Client: The site centres on an arginine projecting from a helix of the target, a DUF1311 domain-containing protein from Burkholderiaceae.

Target sequence: MRTAIGLLGLLTAHAALADDQSSYDDCMLAGLRDARSEVASNYIQRSCYALYRNGELLLPRERAYHECILQNMPGAREPSAISRIAQICSRRGQM

Starting minibinder: MISAKEIAEKIREKLREKYGDVELVHYDGLLPPREEAVYPEGIAPFMANFEYDENGKKKVLVAQVFYKNNVVYVYDDNGLALVLKLSEVLQ

Consultant: That is target Arg46, which forms a salt bridge with binder Asp28. Binder strands and a loop lie across the surrounding helices. Every structure and binding outcome here is computed, not measured.

Client: Is V25F likely to hurt the interaction?

Consultant: Yes, it likely does. Binder Val25, on the first strand, rests against target Gln87. Phenylalanine also reaches target Ser83, but binder Asn49 loses its hydrogen bond to that serine, suggesting the ring is too bulky.

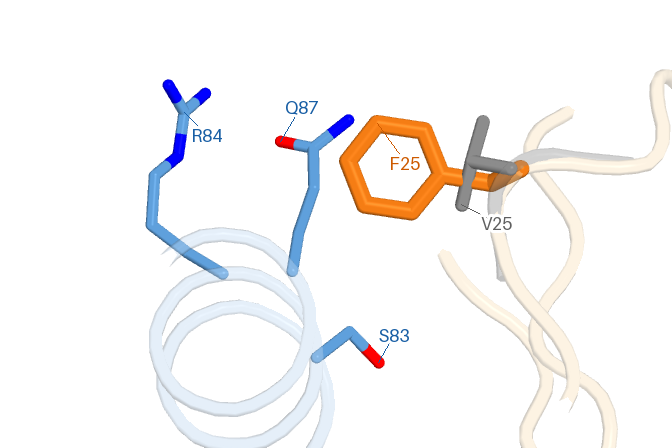
V25F beside target Ser83, Arg84 and Gln87, with the old side chain gray, the new orange and the target blue. In every panel, a dashed line is a polar contact in that particular model; some don't hold up in repeat predictions, and the text doesn't count them.

Client: Is M47E predicted to improve on the incumbent, our best design so far?

Consultant: No, it is a step backward. Binder Met47, on the second strand, lies against target Asn42, Tyr43 and Arg46. Glutamate forms a salt bridge with the arginine but leaves the others, and the binder shifts. Charge seems a poor substitute for methionine's flexible, nonpolar bulk.

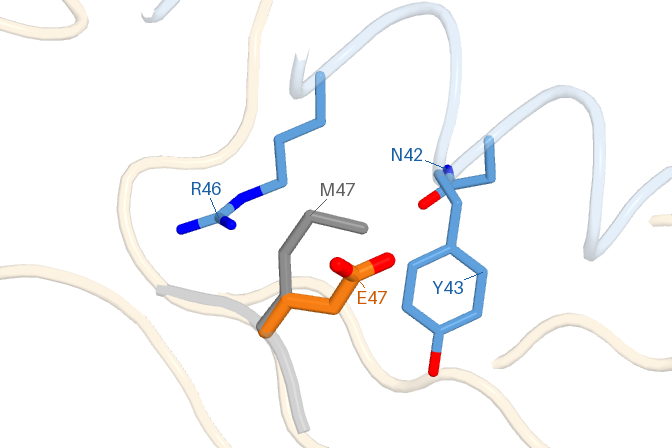
M47E near target Asn42, Tyr43 and Arg46, with the old binder overlaid on the new pose.

Client: Does binding survive V60G intact?

Consultant: Yes, it is predicted to hold about level, so the incumbent stays. Binder Val60, on the third strand, contacts target Pro79 and Ser80. Glycine trades that packing for a backbone hydrogen bond to Ser80, which may compensate.

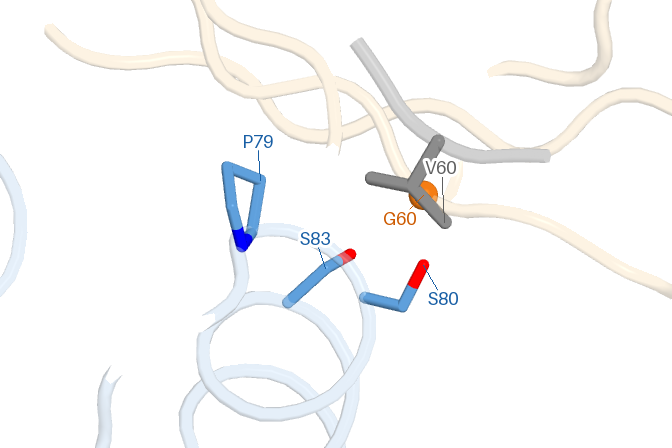
V60G with target Pro79, Ser80 and Ser83.

Client: Claim: I43E with V60L beats the incumbent. Agree?

Consultant: Disagree; predicted binding is far worse. No reliable pose emerges. Binder Ile43, in the loop, normally leans on target Gln45 and Arg46. Charge there or crowding at binder position 60 could be responsible.

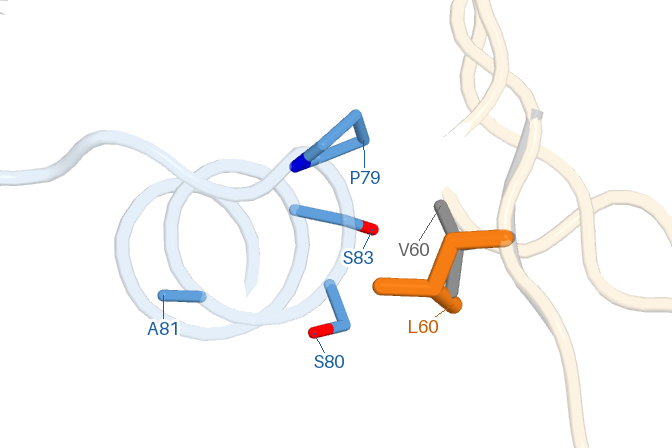
V60L overlaid on the earlier pose, near target Pro79, Ser80, Ala81 and Ser83.

Client: Are P45D and L82E together likely to hurt?

Consultant: No, they should help, and both enter the incumbent. On the second strand, binder Pro45 hydrogen-bonds through its backbone to target Arg46, which aspartate only grazes. Binder position 82, on the fifth strand, has no lasting target contact either way. These contacts don't explain the gain.

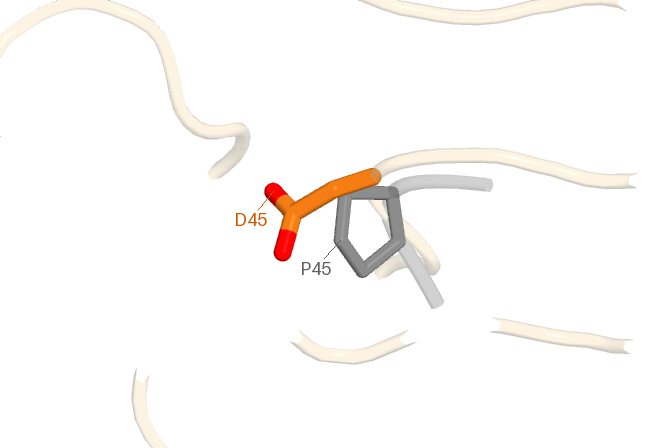
P45D, with no target residue close enough to draw.

Client: Is D45E a predicted improvement?

Consultant: No, it is roughly equal and isn't kept. Both acids only brush target Arg46, so extra length apparently adds little.

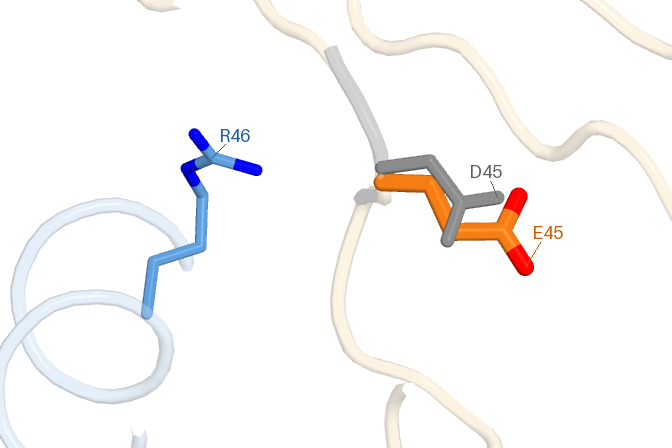
D45E beside target Arg46.

Client: Does binding survive V25L plus A44P?

Consultant: No, it is expected to weaken. Leucine merely skims target Ser83 and Gln87, loosening valine's contact. In the binder loop, Ala44 makes backbone hydrogen bonds to target Asn42 and Arg46. Proline, lacking an amide hydrogen, keeps the bond to the arginine but just rests against Asn42. Either change could be costly.

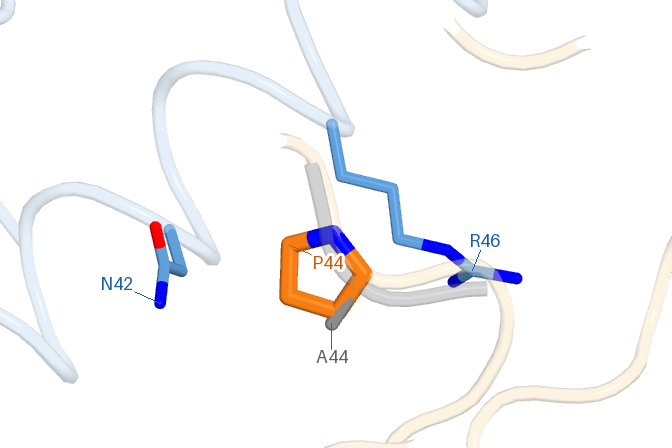
A44P with target Asn42 and Arg46.

Client: Claim: V62L binds better than the incumbent. Agree?

Consultant: Agree, it is predicted to bind better and becomes the incumbent. Binder Val62, on the third strand, touches target Val39 and Pro79. Leucine keeps both and reaches target Ile82. Filling this hydrophobic patch apparently outweighs the hydrogen bonds lost to target Ser80 and Ser83.

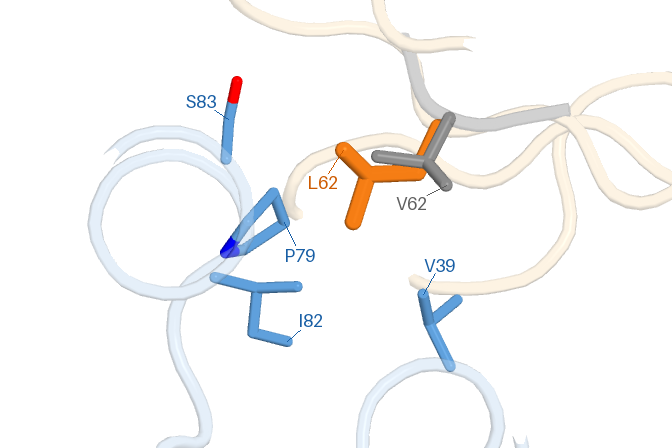
V62L among target Val39, Pro79, Ile82 and Ser83.

Client: Is I43L with L62N likely to hurt?

Consultant: Yes, likely a great deal. Leucine at binder position 43 preserves the contacts with target Gln45 and Arg46. Asparagine at 62 retains target Val39 but loses Pro79 and Ile82. A polar amide in that greasy patch is the likelier cause, though it isn't tested alone.

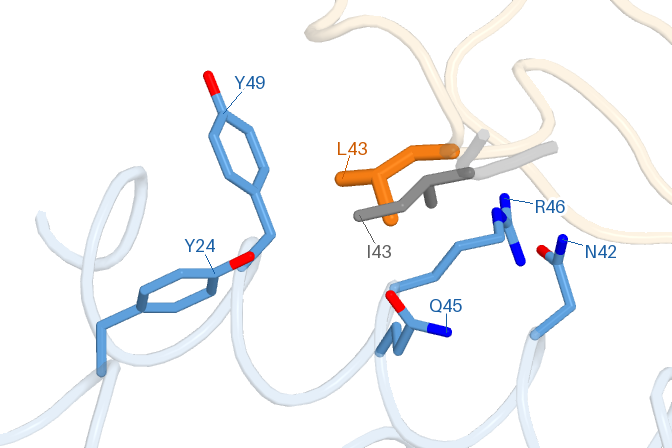
I43L near target Tyr24, Asn42, Gln45, Arg46 and Tyr49.

Client: Is H26Y plus P40L predicted to be an improvement?

Consultant: No, a large step backward, with no dependable pose. In the incumbent, first-strand His26 meets target Ala86, and the loop's Pro40 sits against target Tyr49. A larger ring might not fit, or the loop might need proline's rigidity.

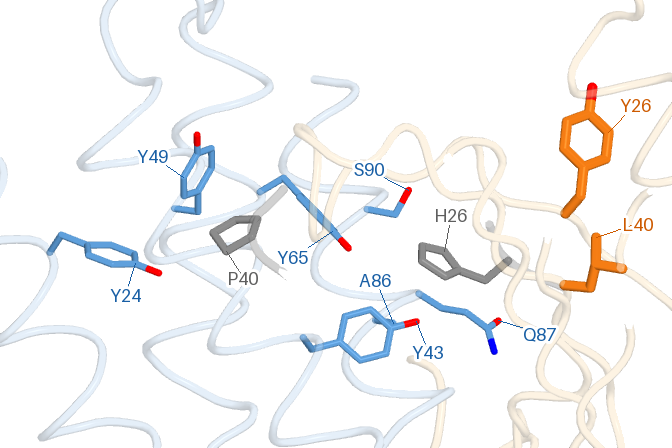
H26Y and P40L overlaid on the earlier pose, near target Tyr43, Tyr49, Tyr65, Ala86 and Gln87.

Client: Does binding survive M47E with N49V?

Consultant: No, it weakens sharply in the prediction. This time glutamate keeps methionine's target neighbours while pairing with target Arg46, though partly burying a charge may be costly. On the same binder strand, valine retains Asn49's contact with target Ser83 but cannot replace its hydrogen bond to target Tyr43. That loss plausibly deepens the damage.

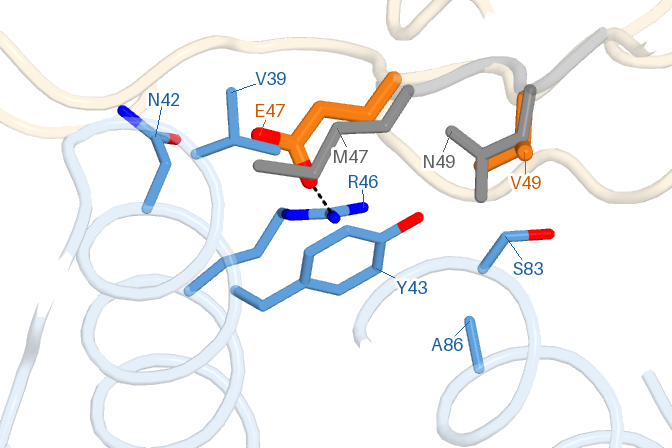
M47E and N49V with target Asn42, Tyr43, Arg46 and Ser83.

Client: Claim: L31F is a better binder. Agree?

Consultant: Disagree; it is predicted to be about equal, so the incumbent stands. Leu31, in a binder loop, has no persistent target contact. Phenylalanine reaches target Glu62, but a charged partner probably offers the ring little.

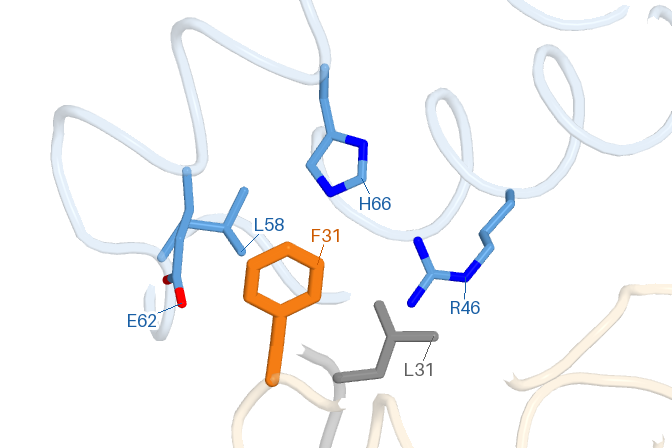
L31F near target Arg46, Leu58, Glu62 and His66.

Client: Are L62S and Q64N together likely to hurt?

Consultant: Yes, likely severely. Small, polar serine keeps target Val39 but gives up Pro79 and Ile82. Farther along the third strand, binder Gln64 lies against target Val39 and Asn42, whereas the shorter asparagine only grazes target Glu38 and Asn42. Both changes seem to thin the packing.

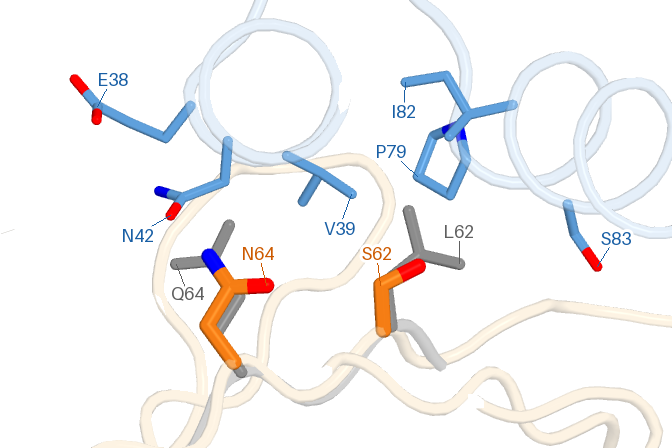
L62S and Q64N with target Glu38, Val39, Asn42, Pro79 and Ile82.

Client: Is V25Q with Q64N a predicted improvement?

Consultant: No, a step backward. Glutamine at binder position 25 hardly meets target Ser83 and Gln87, and asparagine at 64 again falls short of close contact. The milder drop here suggests that losing Leu62 matters in the previous variant.

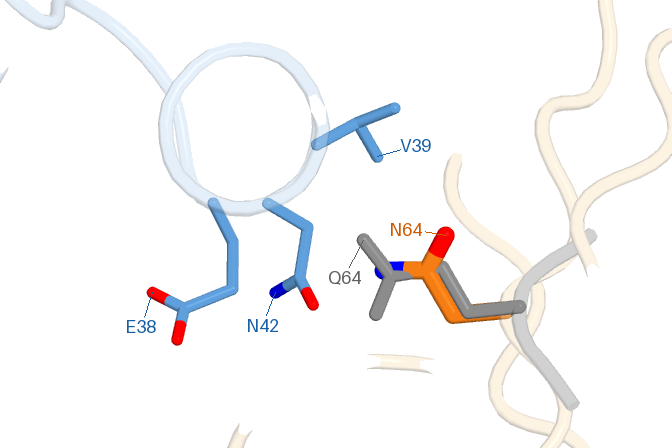
Q64N beside target Glu38, Val39 and Asn42.

Client: Does binding survive L31D plus F46L?

Consultant: Yes, and it is predicted to improve, so both join the incumbent. Binder position 31 stays free of steady target contact, and binder position 46, on the second strand, only brushes target Arg46 with either side chain. The contacts leave the gain unexplained, and neither change can be credited alone.

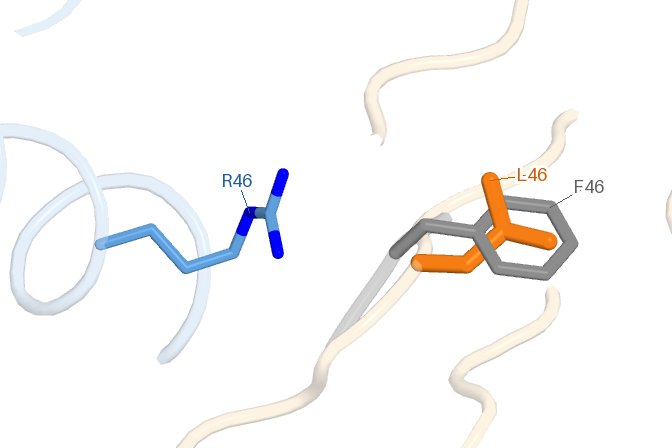
F46L beside target Arg46.

Client: Claim: V38I with I43Y beats the incumbent. Agree?

Consultant: Disagree; it is modelled as binding worse. Tyrosine keeps isoleucine's contacts, reaches target Tyr49 and hydrogen-bonds to target Tyr24. However, binder loop position 38 loses its backbone hydrogen bond to target Tyr49, as does binder Asp45 to target Arg46. The added bulk may unseat the loop.

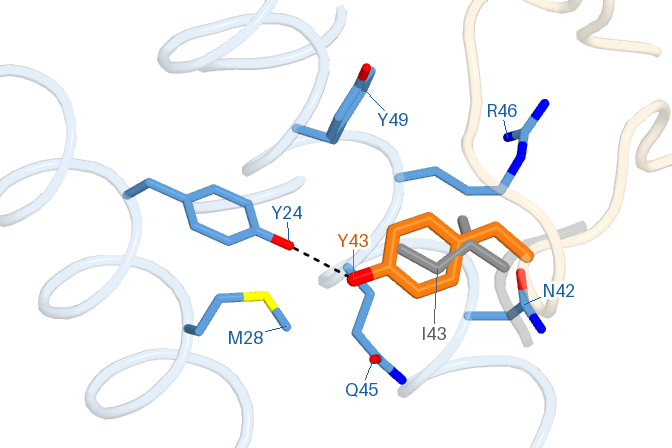
I43Y among target Tyr24, Asn42, Gln45, Arg46 and Tyr49.

Client: Which design is best overall?

Consultant: The one carrying L31D, P45D, F46L, V62L and L82E. Its predicted binding is far better than the start's, with a confidently modelled interface.

Final sequence: MISAKEIAEKIREKLREKYGDVELVHYDGLDPPREEAVYPEGIADLMANFEYDENGKKKVLLAQVFYKNNVVYVYDDNGLAEVLKLSEVLQ

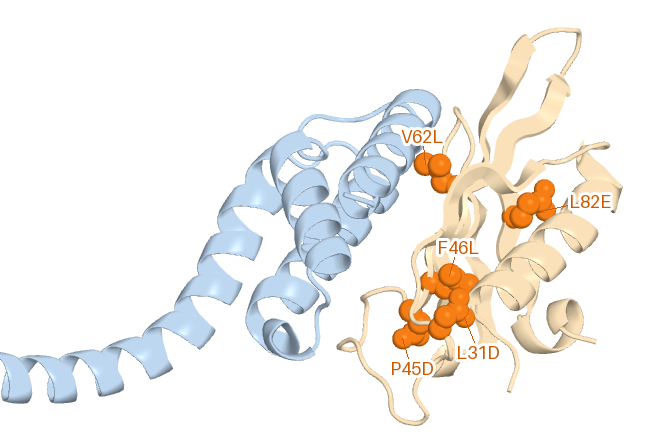
The final complex, target pale blue and binder pale orange, with changed side chains as orange spheres.

Client: What does this target want from a binder?

Consultant: Around target Arg46, the predictions favor binder Asp28 as the salt-bridge partner, nonpolar Met47 and Ile43 alongside, and backbone hydrogen bonds from positions 44 and 45. At target Val39, Pro79 and Ile82, they favor leucine at binder position 62, the only gain traced to a single change.

They also favor keeping compact Val25 against target Gln87, Asn49 bonded to target Tyr43, Gln64 long enough to reach target Asn42, and the binder loop seated on target Tyr49. Binder position 60 tolerates glycine, and 45 takes either acid.

They argue against glutamate at binder position 47 and a bulky ring at 25. Less certainly, since those changes come in pairs, they disfavor polar side chains at 62, a shorter one at 64, and disturbing His26, Pro40 or the loop's backbone bonds.